# Exploring a minibinder's interface with a pentapeptide repeat protein

The target was a pentapeptide repeat-containing protein from Roseofilum.

Target sequence: MIGKTWKTWGLSAIVLVLAPSAIAQNTNPLQQLQTTGNCYECDLKRVDLQGADLRLADLRRADLRRANLRGANLAGADLDGANLEGTNLREANLNAVTLRKANLREADLRDSNMTTVILTEADLSGANLTGAVVDALNVDEAIFCLTVLPSGRISRECP

Starting minibinder sequence: MEIFRFKDEEVFSEAMRALKKLVREKGSDADVSDIAIQFIDAYKRGNFEKLEELIEKVEDEDVRKAMKLMLEQLREEQ

Predicted structure:
Amino acid sequence: MIGKTWKTWGLSAIVLVLAPSAIAQNTNPLQQLQTTGNCYECDLKRVDLQGADLRLADLRRADLRRANLRGANLAGADLDGANLEGTNLREANLNAVTLRKANLREADLRDSNMTTVILTEADLSGANLTGAVVDALNVDEAIFCLTVLPSGRISRECP
Amino acid sequence: MEIFRFKDEEVFSEAMRALKKLVREKGSDADVSDIAIQFIDAYKRGNFEKLEELIEKVEDEDVRKAMKLMLEQLREEQ
Repeated sequence: MIGKTWKTWGLSAIVLVLAPSAIAQNTNPLQQLQTTGNCYECDLKRVDLQGADLRLADLRRADLRRANLRGANLAGADLDGANLEGTNLREANLNAVTLRKANLREADLRDSNMTTVILTEADLSGANLTGAVVDALNVDEAIFCLTVLPSGRISRECP
Repeated sequence: MEIFRFKDEEVFSEAMRALKKLVREKGSDADVSDIAIQFIDAYKRGNFEKLEELIEKVEDEDVRKAMKLMLEQLREEQ
């Protein structure tokens, strides 16, 4: 027990006082994303990003529900914890994307490139993966309830 | 070999995130971004030959150094 209390107190106090990024708010998250590639925890619901170049973007925990990402290039992007429910990702390039714990319920992933994607603990219930290219895919603990697999077969792996 | 497995997934994720941040901050031209994406893909696959090849292609010294450190980390997990 020695050291835990004072080390925890000191670290927490310093981090909270010196966290100015919580003060720098962006009122236009779409513009922030397109100019910096950094949109952590952004509200991007229903935005139109069709064909956008989002390579290597930081979209962790972003809210992308019902956004249009058809044909977008998301290669190497970080989408861990993002909410992509009902998102249109048809023909998107998702090569080397991370989607750990992402919500992909009802997402349209038809004909997307999902090579080397990490889907650990992601929820793909009701998602449509028809024609998606899957190679070197990590799906540990992912949910595939009523998911249309790349072959067109419907998975019934429901919790 | 689908995805190369790391003993500590958080260390792996942080390394990849740091490389991505570095490339974004460089205001990357298309070549550096594409090389970095290929590196991340090869890194997840544990493809040492491809990783070495991509390091030789990068002209930005900061990005190359980061890639070299990531390759050494991966070798140490063998």

Every structure and outcome described here is a computer's prediction, and none was measured in an experiment.

## Design 1: Leucine at position 37

The first substitution put leucine in place of Ile37, which sat on the binder's second helix against the target's Arg55, Leu56 and Ala75. The design ranked far worse than the start. Leucine touched the same three residues, so the contacts alone did not explain the drop; isoleucine's particular branching may have fitted this patch more closely.

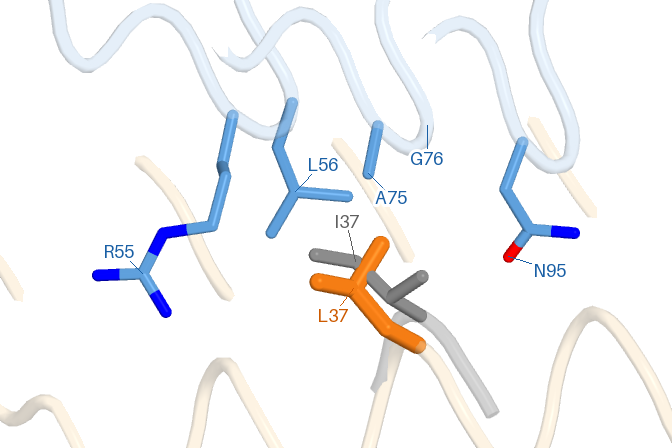
Leucine (orange) in place of Ile37 (gray), with target residues including Arg55, Leu56 and Ala75 in blue. In every panel, a dashed line is a polar contact in that particular model; the text follows the consensus of the predictions, so the two can differ.

## Design 2: Glutamate at 36, valine at 37

Back on the starting binder, glutamate replaced Ala36, which grazed the target's Leu56, and valine replaced Ile37 beside the target's Arg55, Leu56 and Ala75. This pair underperformed badly in silico. No reliable binding arrangement emerged, leaving no new contacts to interpret. A charge beside a greasy patch, a shorter side chain at 37, or both could have been responsible.

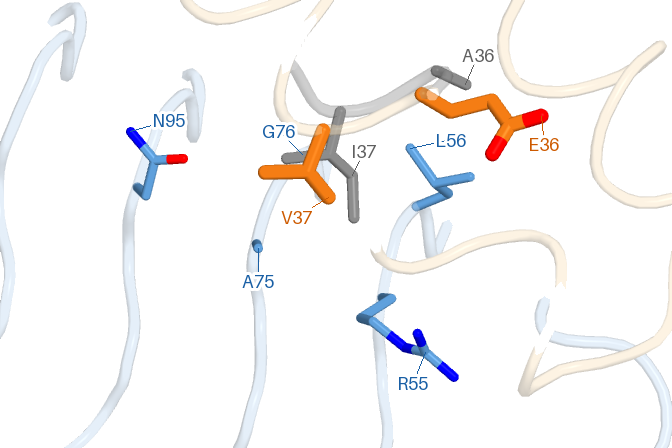
Glutamate in place of Ala36 and valine in place of Ile37, overlaid on the earlier pose near the target's Arg55, Leu56 and Ala75.

## Design 3: Lysine at position 5

Lysine went in place of Arg5, a residue in the binder's opening loop that formed a salt bridge with the target's Asp140. The ranking hardly moved, and the starting design was retained. Lysine only brushed Asp140, but the binder shifted, bringing its Phe12 and Gln73 against the target's Trp6 and its Lys21 against the target's Leu18. Those gains may have offset the lost bridge.

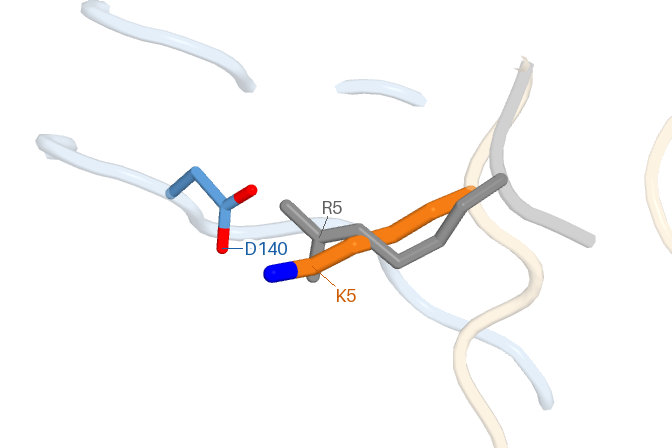
Lysine in place of Arg5 near the target's Asp140, with the old binder overlaid on the new pose.

## Design 4: Glutamate at 5, threonine at 37

Here glutamate replaced Arg5, the partner of the target's Asp140, and threonine replaced Ile37 at the target's Arg55, Leu56 and Ala75. The modelled interaction got weaker than the start's. In a shifted pose, Glu5 made no lasting contact and Thr37 reached only Ala75. The binder's Arg24 also stopped resting on Leu56, and its Asp34 lost a salt bridge to Arg55. Either the charge reversal or the smaller, more polar threonine could have contributed.

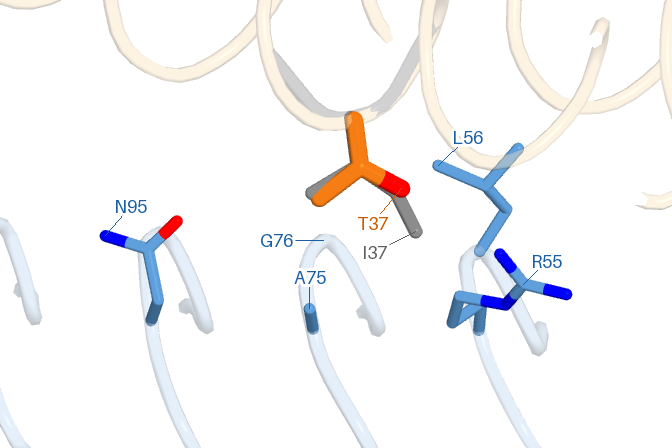
Threonine in place of Ile37 near the target's Arg55, Leu56 and Ala75, with the old binder overlaid on the new pose.

## Design 5: Isoleucine at position 13

On the binder's first helix, isoleucine took the place of Ser13, which only just reached the target's Arg100. This outperformed the start in silico and became the best design so far. Ile13 nestled against the target's Thr98 and Arg100, probably covering nonpolar parts that serine was too small to reach. Nearby, the binder's Glu9 gained a hydrogen bond to the target's Thr120, and its Glu10 a salt bridge to Arg100. Its Arg45 traded a hydrogen bond with the target's Thr116 for packing.

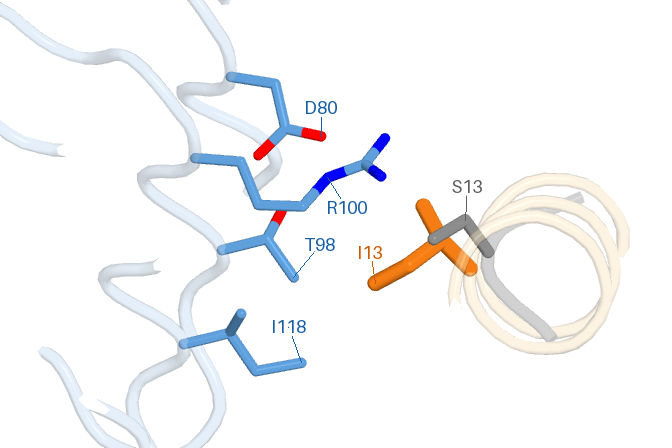
Isoleucine in place of Ser13, with the target's Asp80, Thr98, Arg100 and Ile118.

## Design 6: Isoleucine at position 17

Next came isoleucine in place of Arg17, one helical turn along. That arginine formed salt bridges with the target's Asp78 and Asp80, despite lying against its positive Arg60 and near its Arg100. The modelled interaction became much weaker, so arginine stayed. The pose shifted, Ile17 met the target's Thr98, and the binder's Glu9 and Glu10 lost their recent gains. Fresh hydrophobic contacts with the target's Ile118 and Leu137 apparently could not make up for the missing charge pairs.

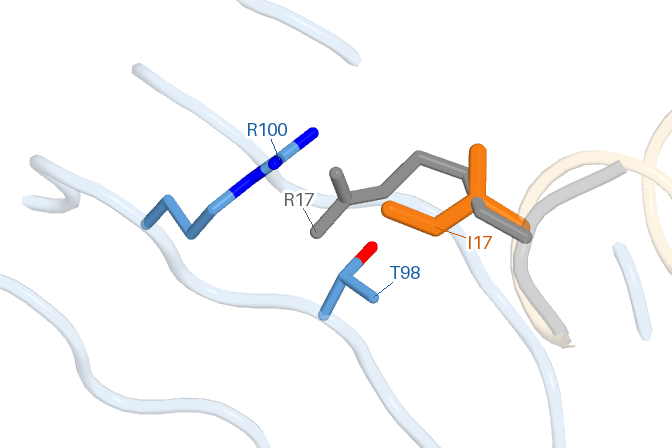
Isoleucine in place of Arg17 near the target's Thr98 and Arg100, with the old binder overlaid on the new pose.

## Design 7: Alanine at position 24

Alanine replaced the first helix's Arg24, which lay against the target's Gly37 and Leu56 and hydrogen-bonded to the Leu56 backbone. The design ranked worse and was dropped. Ala24 had no persistent partner, and the binder's Lys20 and Val23 lost their packing against the target's Gly76 and Leu56, although its Ile40 reached the target's Ala96. The long arginine likely helped hold down this stretch of helix.

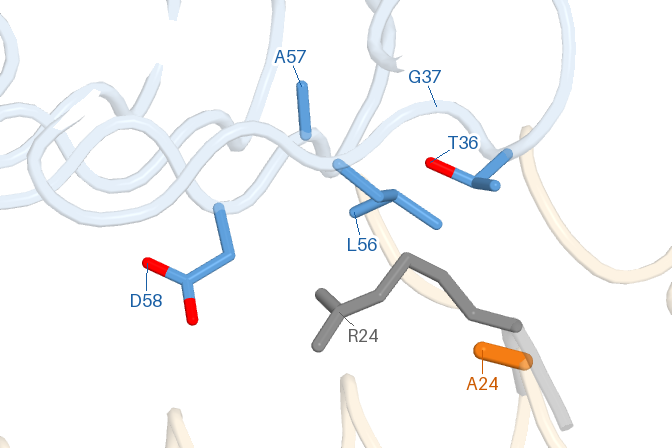
Alanine in place of Arg24, with target residues including Gly37 and Leu56.

## Design 8: Valine at position 33

Valine was tried in place of Ser33, a second-helix residue in glancing contact with the target's Leu56. The modelled interaction got stronger, making this the best design so far. Val33 settled against the target's Arg55 and Leu56, plausibly extending the hydrophobic cover that the binder's Ile37 already provided. Farther away, the binder's Ile3 picked up contact with the target's Leu137.

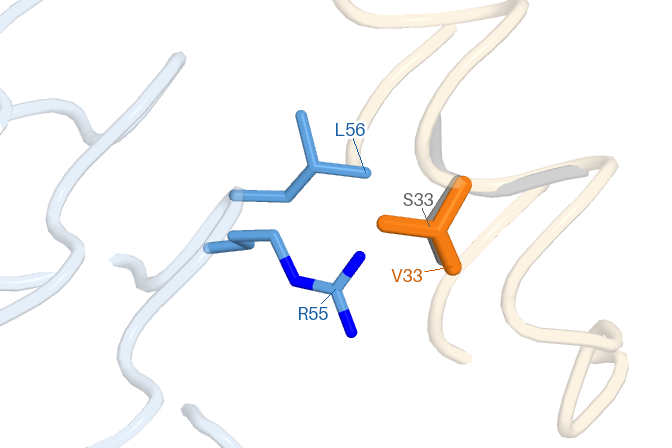
Valine in place of Ser33 beside the target's Arg55 and Leu56.

## Design 9: Phenylalanine at 17, asparagine at 34

Phenylalanine replaced Arg17, which paired with the target's Asp78 and Asp80, while asparagine replaced the second helix's Asp34, which paired with the target's Arg55. Together they underperformed in silico, and neither was kept. Phe17 leaned on the target's Asp58 and Arg60, Asn34 hydrogen-bonded to Arg55, and the binder's Lys44 reached the target's Leu137. The lost salt bridges were the likely cost, though the two sites' shares could not be separated.

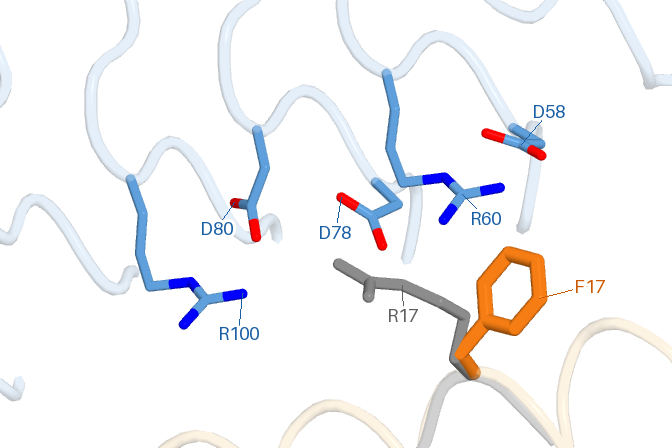
Phenylalanine in place of Arg17 among the target's Asp58, Arg60, Asp78, Asp80 and Arg100.

## Design 10: Serine at 30, proline at 48

Serine went in place of Ala30, which skimmed the target's Arg55 from the second helix, and proline in place of Phe48, a third-helix residue with no consistent target contact. The result ranked better, and both substitutions were carried forward. Ser30 hydrogen-bonded to Arg55, while Pro48 still had no regular partner. The added hydroxyl was a plausible reason, but proline might have acted through the binder's own shape, and neither was tested alone.

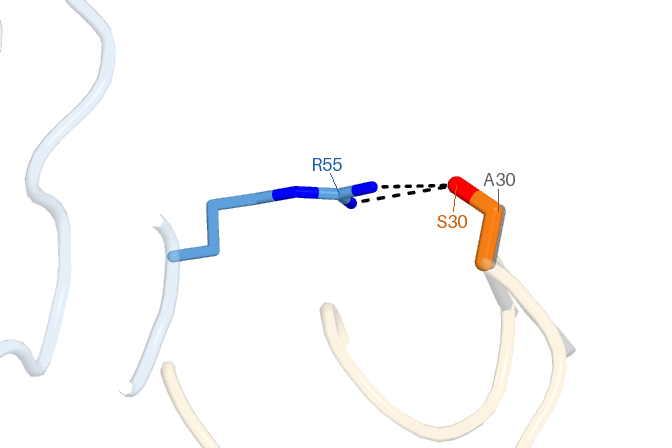
Serine in place of Ala30 beside the target's Arg55.

## Design 11: Histidine at position 2

In the binder's opening loop, histidine replaced Glu2, which lightly touched the target's Ala136. The design ranked about level with the best design so far and was not adopted. His2 made the same faint contact, suggesting that this side chain contributed little. The binder's Lys44 gained contact with the target's Ala96, without evident benefit.

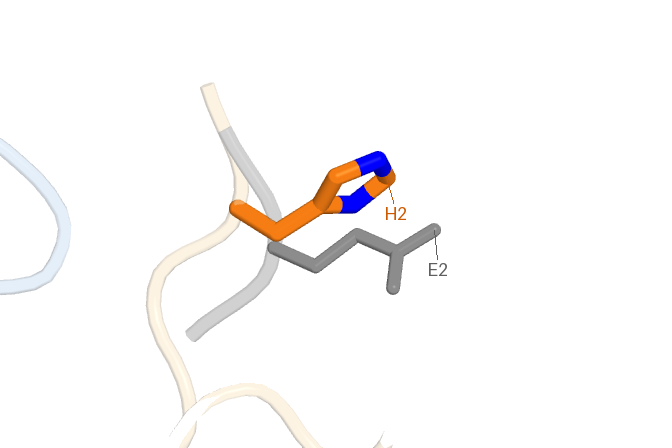
Histidine in place of Glu2, with no target residue near enough to draw.

## Design 12: Phenylalanine at 5, asparagine at 17

This design put phenylalanine in place of Arg5, the partner of the target's Asp140, and asparagine in place of Arg17, the partner of its Asp78 and Asp80. The modelled interaction weakened, and both arginines stayed. Phe5 found no stable contact, and Asn17 managed a hydrogen bond to Asp78. Neutral side chains probably served these acidic sites less well, although the loss could not be pinned on either substitution.

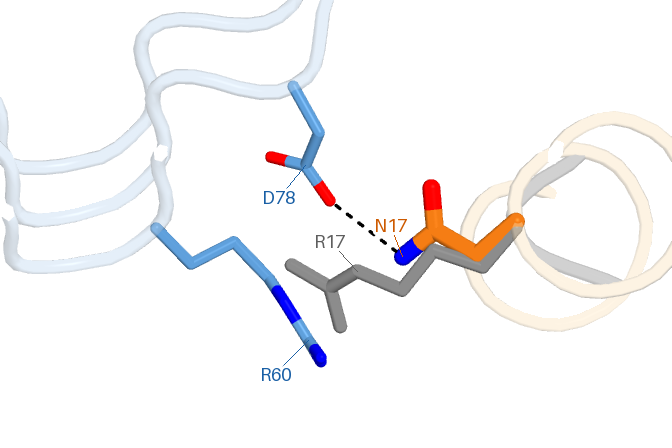
Asparagine in place of Arg17 near the target's Arg60 and Asp78, with the old binder overlaid on the new pose.

## Design 13: Methionine at position 2

Methionine took the place of Glu2, at the fringe of the target's Ala136. The modelled interaction was essentially unchanged, so glutamate remained. Met2 also just grazed Ala136, presumably too loosely for a hydrophobic side chain to bury much surface.

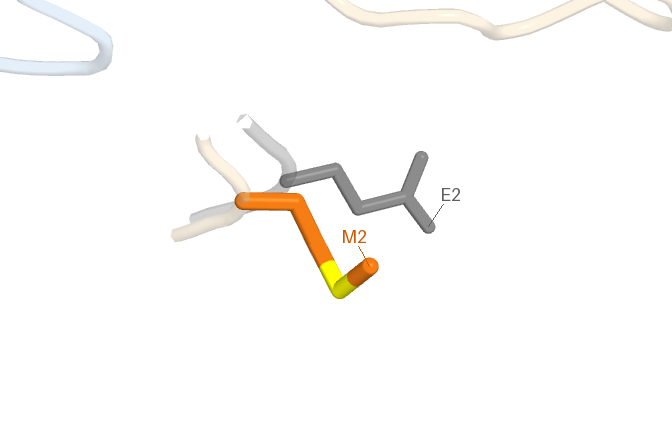
Methionine in place of Glu2, with no target residue within drawing range.

## Design 14: Glutamate at position 33

Glutamate replaced Val33, which rested on the target's Arg55 and Leu56. It ranked worse than the best design so far, and valine was kept. Glu33 formed a salt bridge with Arg55 and still touched Leu56, but it also came close to the target's negative Asp53. That repulsion, plus the cost of placing a charge against leucine, may have outweighed the new bridge.

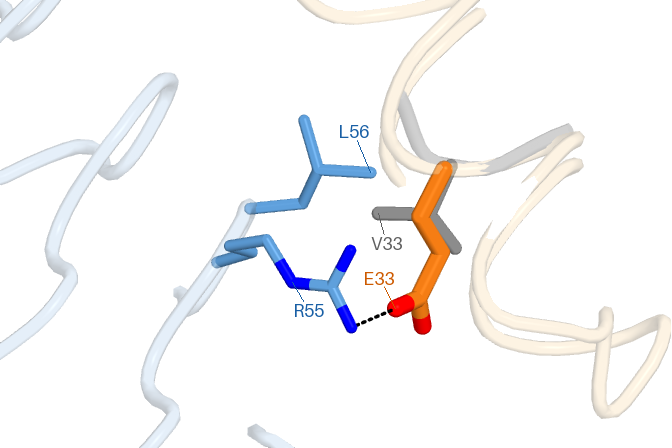
Glutamate in place of Val33 beside the target's Arg55 and Leu56.

## Design 15: Arginine at 4, leucine at 44

Arginine replaced Phe4, a loop residue without a regular target partner, and leucine replaced the second helix's Lys44, which touched the target's Thr116 and Ile118 and hydrogen-bonded to the Thr116 backbone. The pair outperformed the best design so far in silico, and both were kept. Leu44 lay against the target's Thr116 and Leu137, while Arg4 brushed its Leu137 and Asn138. The binder's Ile3 and Arg24 lost packing against the target's Ala136 and Leu56, respectively. A hydrophobic match between the leucines might explain the gain, but neither substitution was isolated.

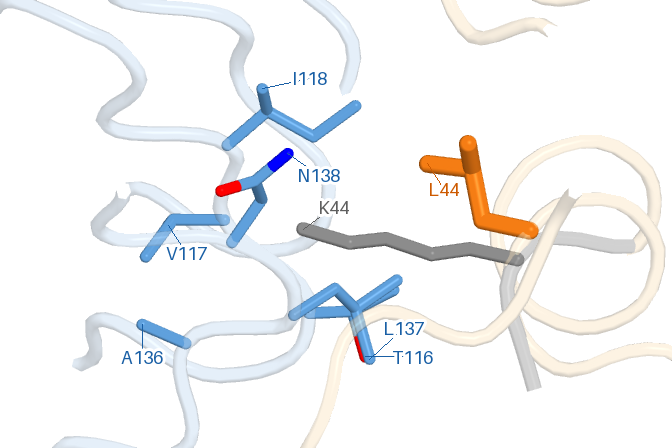
Leucine in place of Lys44, with target residues including Thr116, Ile118 and Leu137.

## Design 16: Histidine at position 2

Histidine went in place of Glu2 on the updated binder, where the glutamate made slight contact with the target's Asp135 and Ala136. The ranking held about steady, and the substitution was left out. His2 now rested against Asp135 and made a backbone hydrogen bond with it, but contacts so near the chain's end perhaps added little.

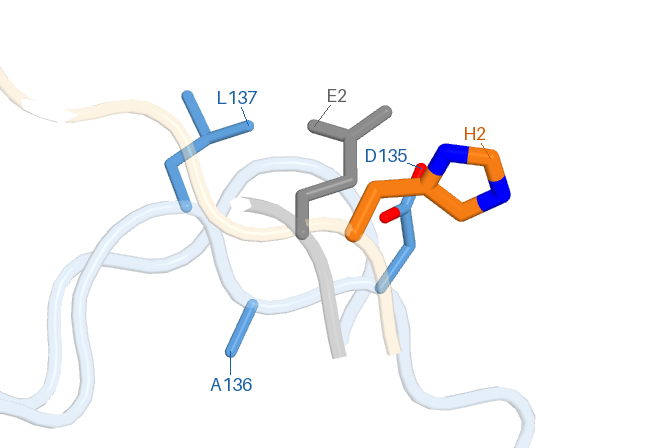
Histidine in place of Glu2 near the target's Asp135, Ala136 and Leu137.

## Design 17: Glutamate at position 38

Glutamate replaced Gln38, a second-helix residue with no sustained target contact. In silico it performed much like the best design so far, which stayed in place. Glu38 did not engage the target either, so the added charge probably had little to act on.

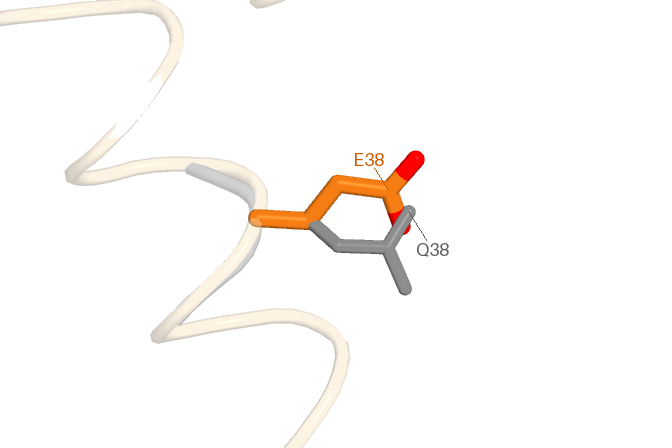
Glutamate in place of Gln38, with no target residue close enough to show.

## What the predictions favored

Design 15 was the overall best. It carried Arg4, Ile13, Ser30, Val33, Leu44 and Pro48, ranked far better than the start, and had a confidently predicted interface.

Final sequence: MEIRRFKDEEVFIEAMRALKKLVREKGSDSDVVDIAIQFIDAYLRGNPEKLEELIEKVEDEDVRKAMKLMLEQLREEQ

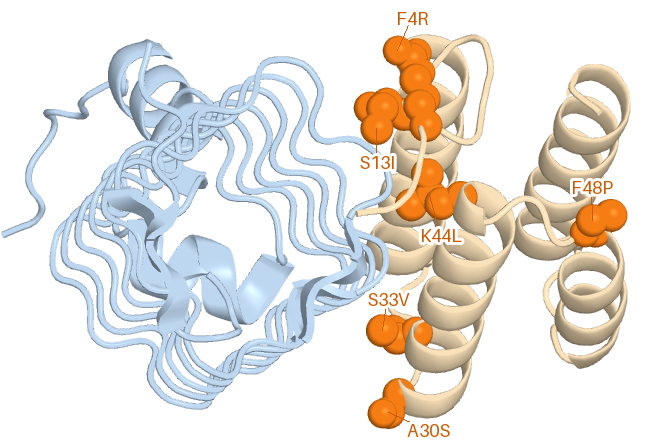
The final complex, with the target in pale blue, the binder in pale orange and side chains that differ from the start as orange spheres.

Around the target's Arg55 and Leu56, the predictions favored branched hydrophobic side chains on the binder: valine at 33 and specifically isoleucine at 37. The binder's Ser30 and Asp34 gave Arg55 polar partners, though neither was tested alone, and its long Arg24 reached the Leu56 backbone.

Along the first helix, they favored arginine at 17 for the target's Asp78 and Asp80, and isoleucine at 13 for its Thr98 and Arg100, with the binder's Glu9 and Glu10 balancing Arg100's charge. On the second helix, Asp41, Leu44 and Arg45 gathered around the target's Thr116, with Leu44 also meeting the target's Leu137 and Arg45 its Asp135. Their individual contributions remained untested.

The substitutions tried at binder positions 2 and 38 made little difference. The predictions argued against removing the positive charge at 17, trimming Arg24 to alanine, putting an acid at 33, or replacing Ile37, even with a residue as similar as leucine.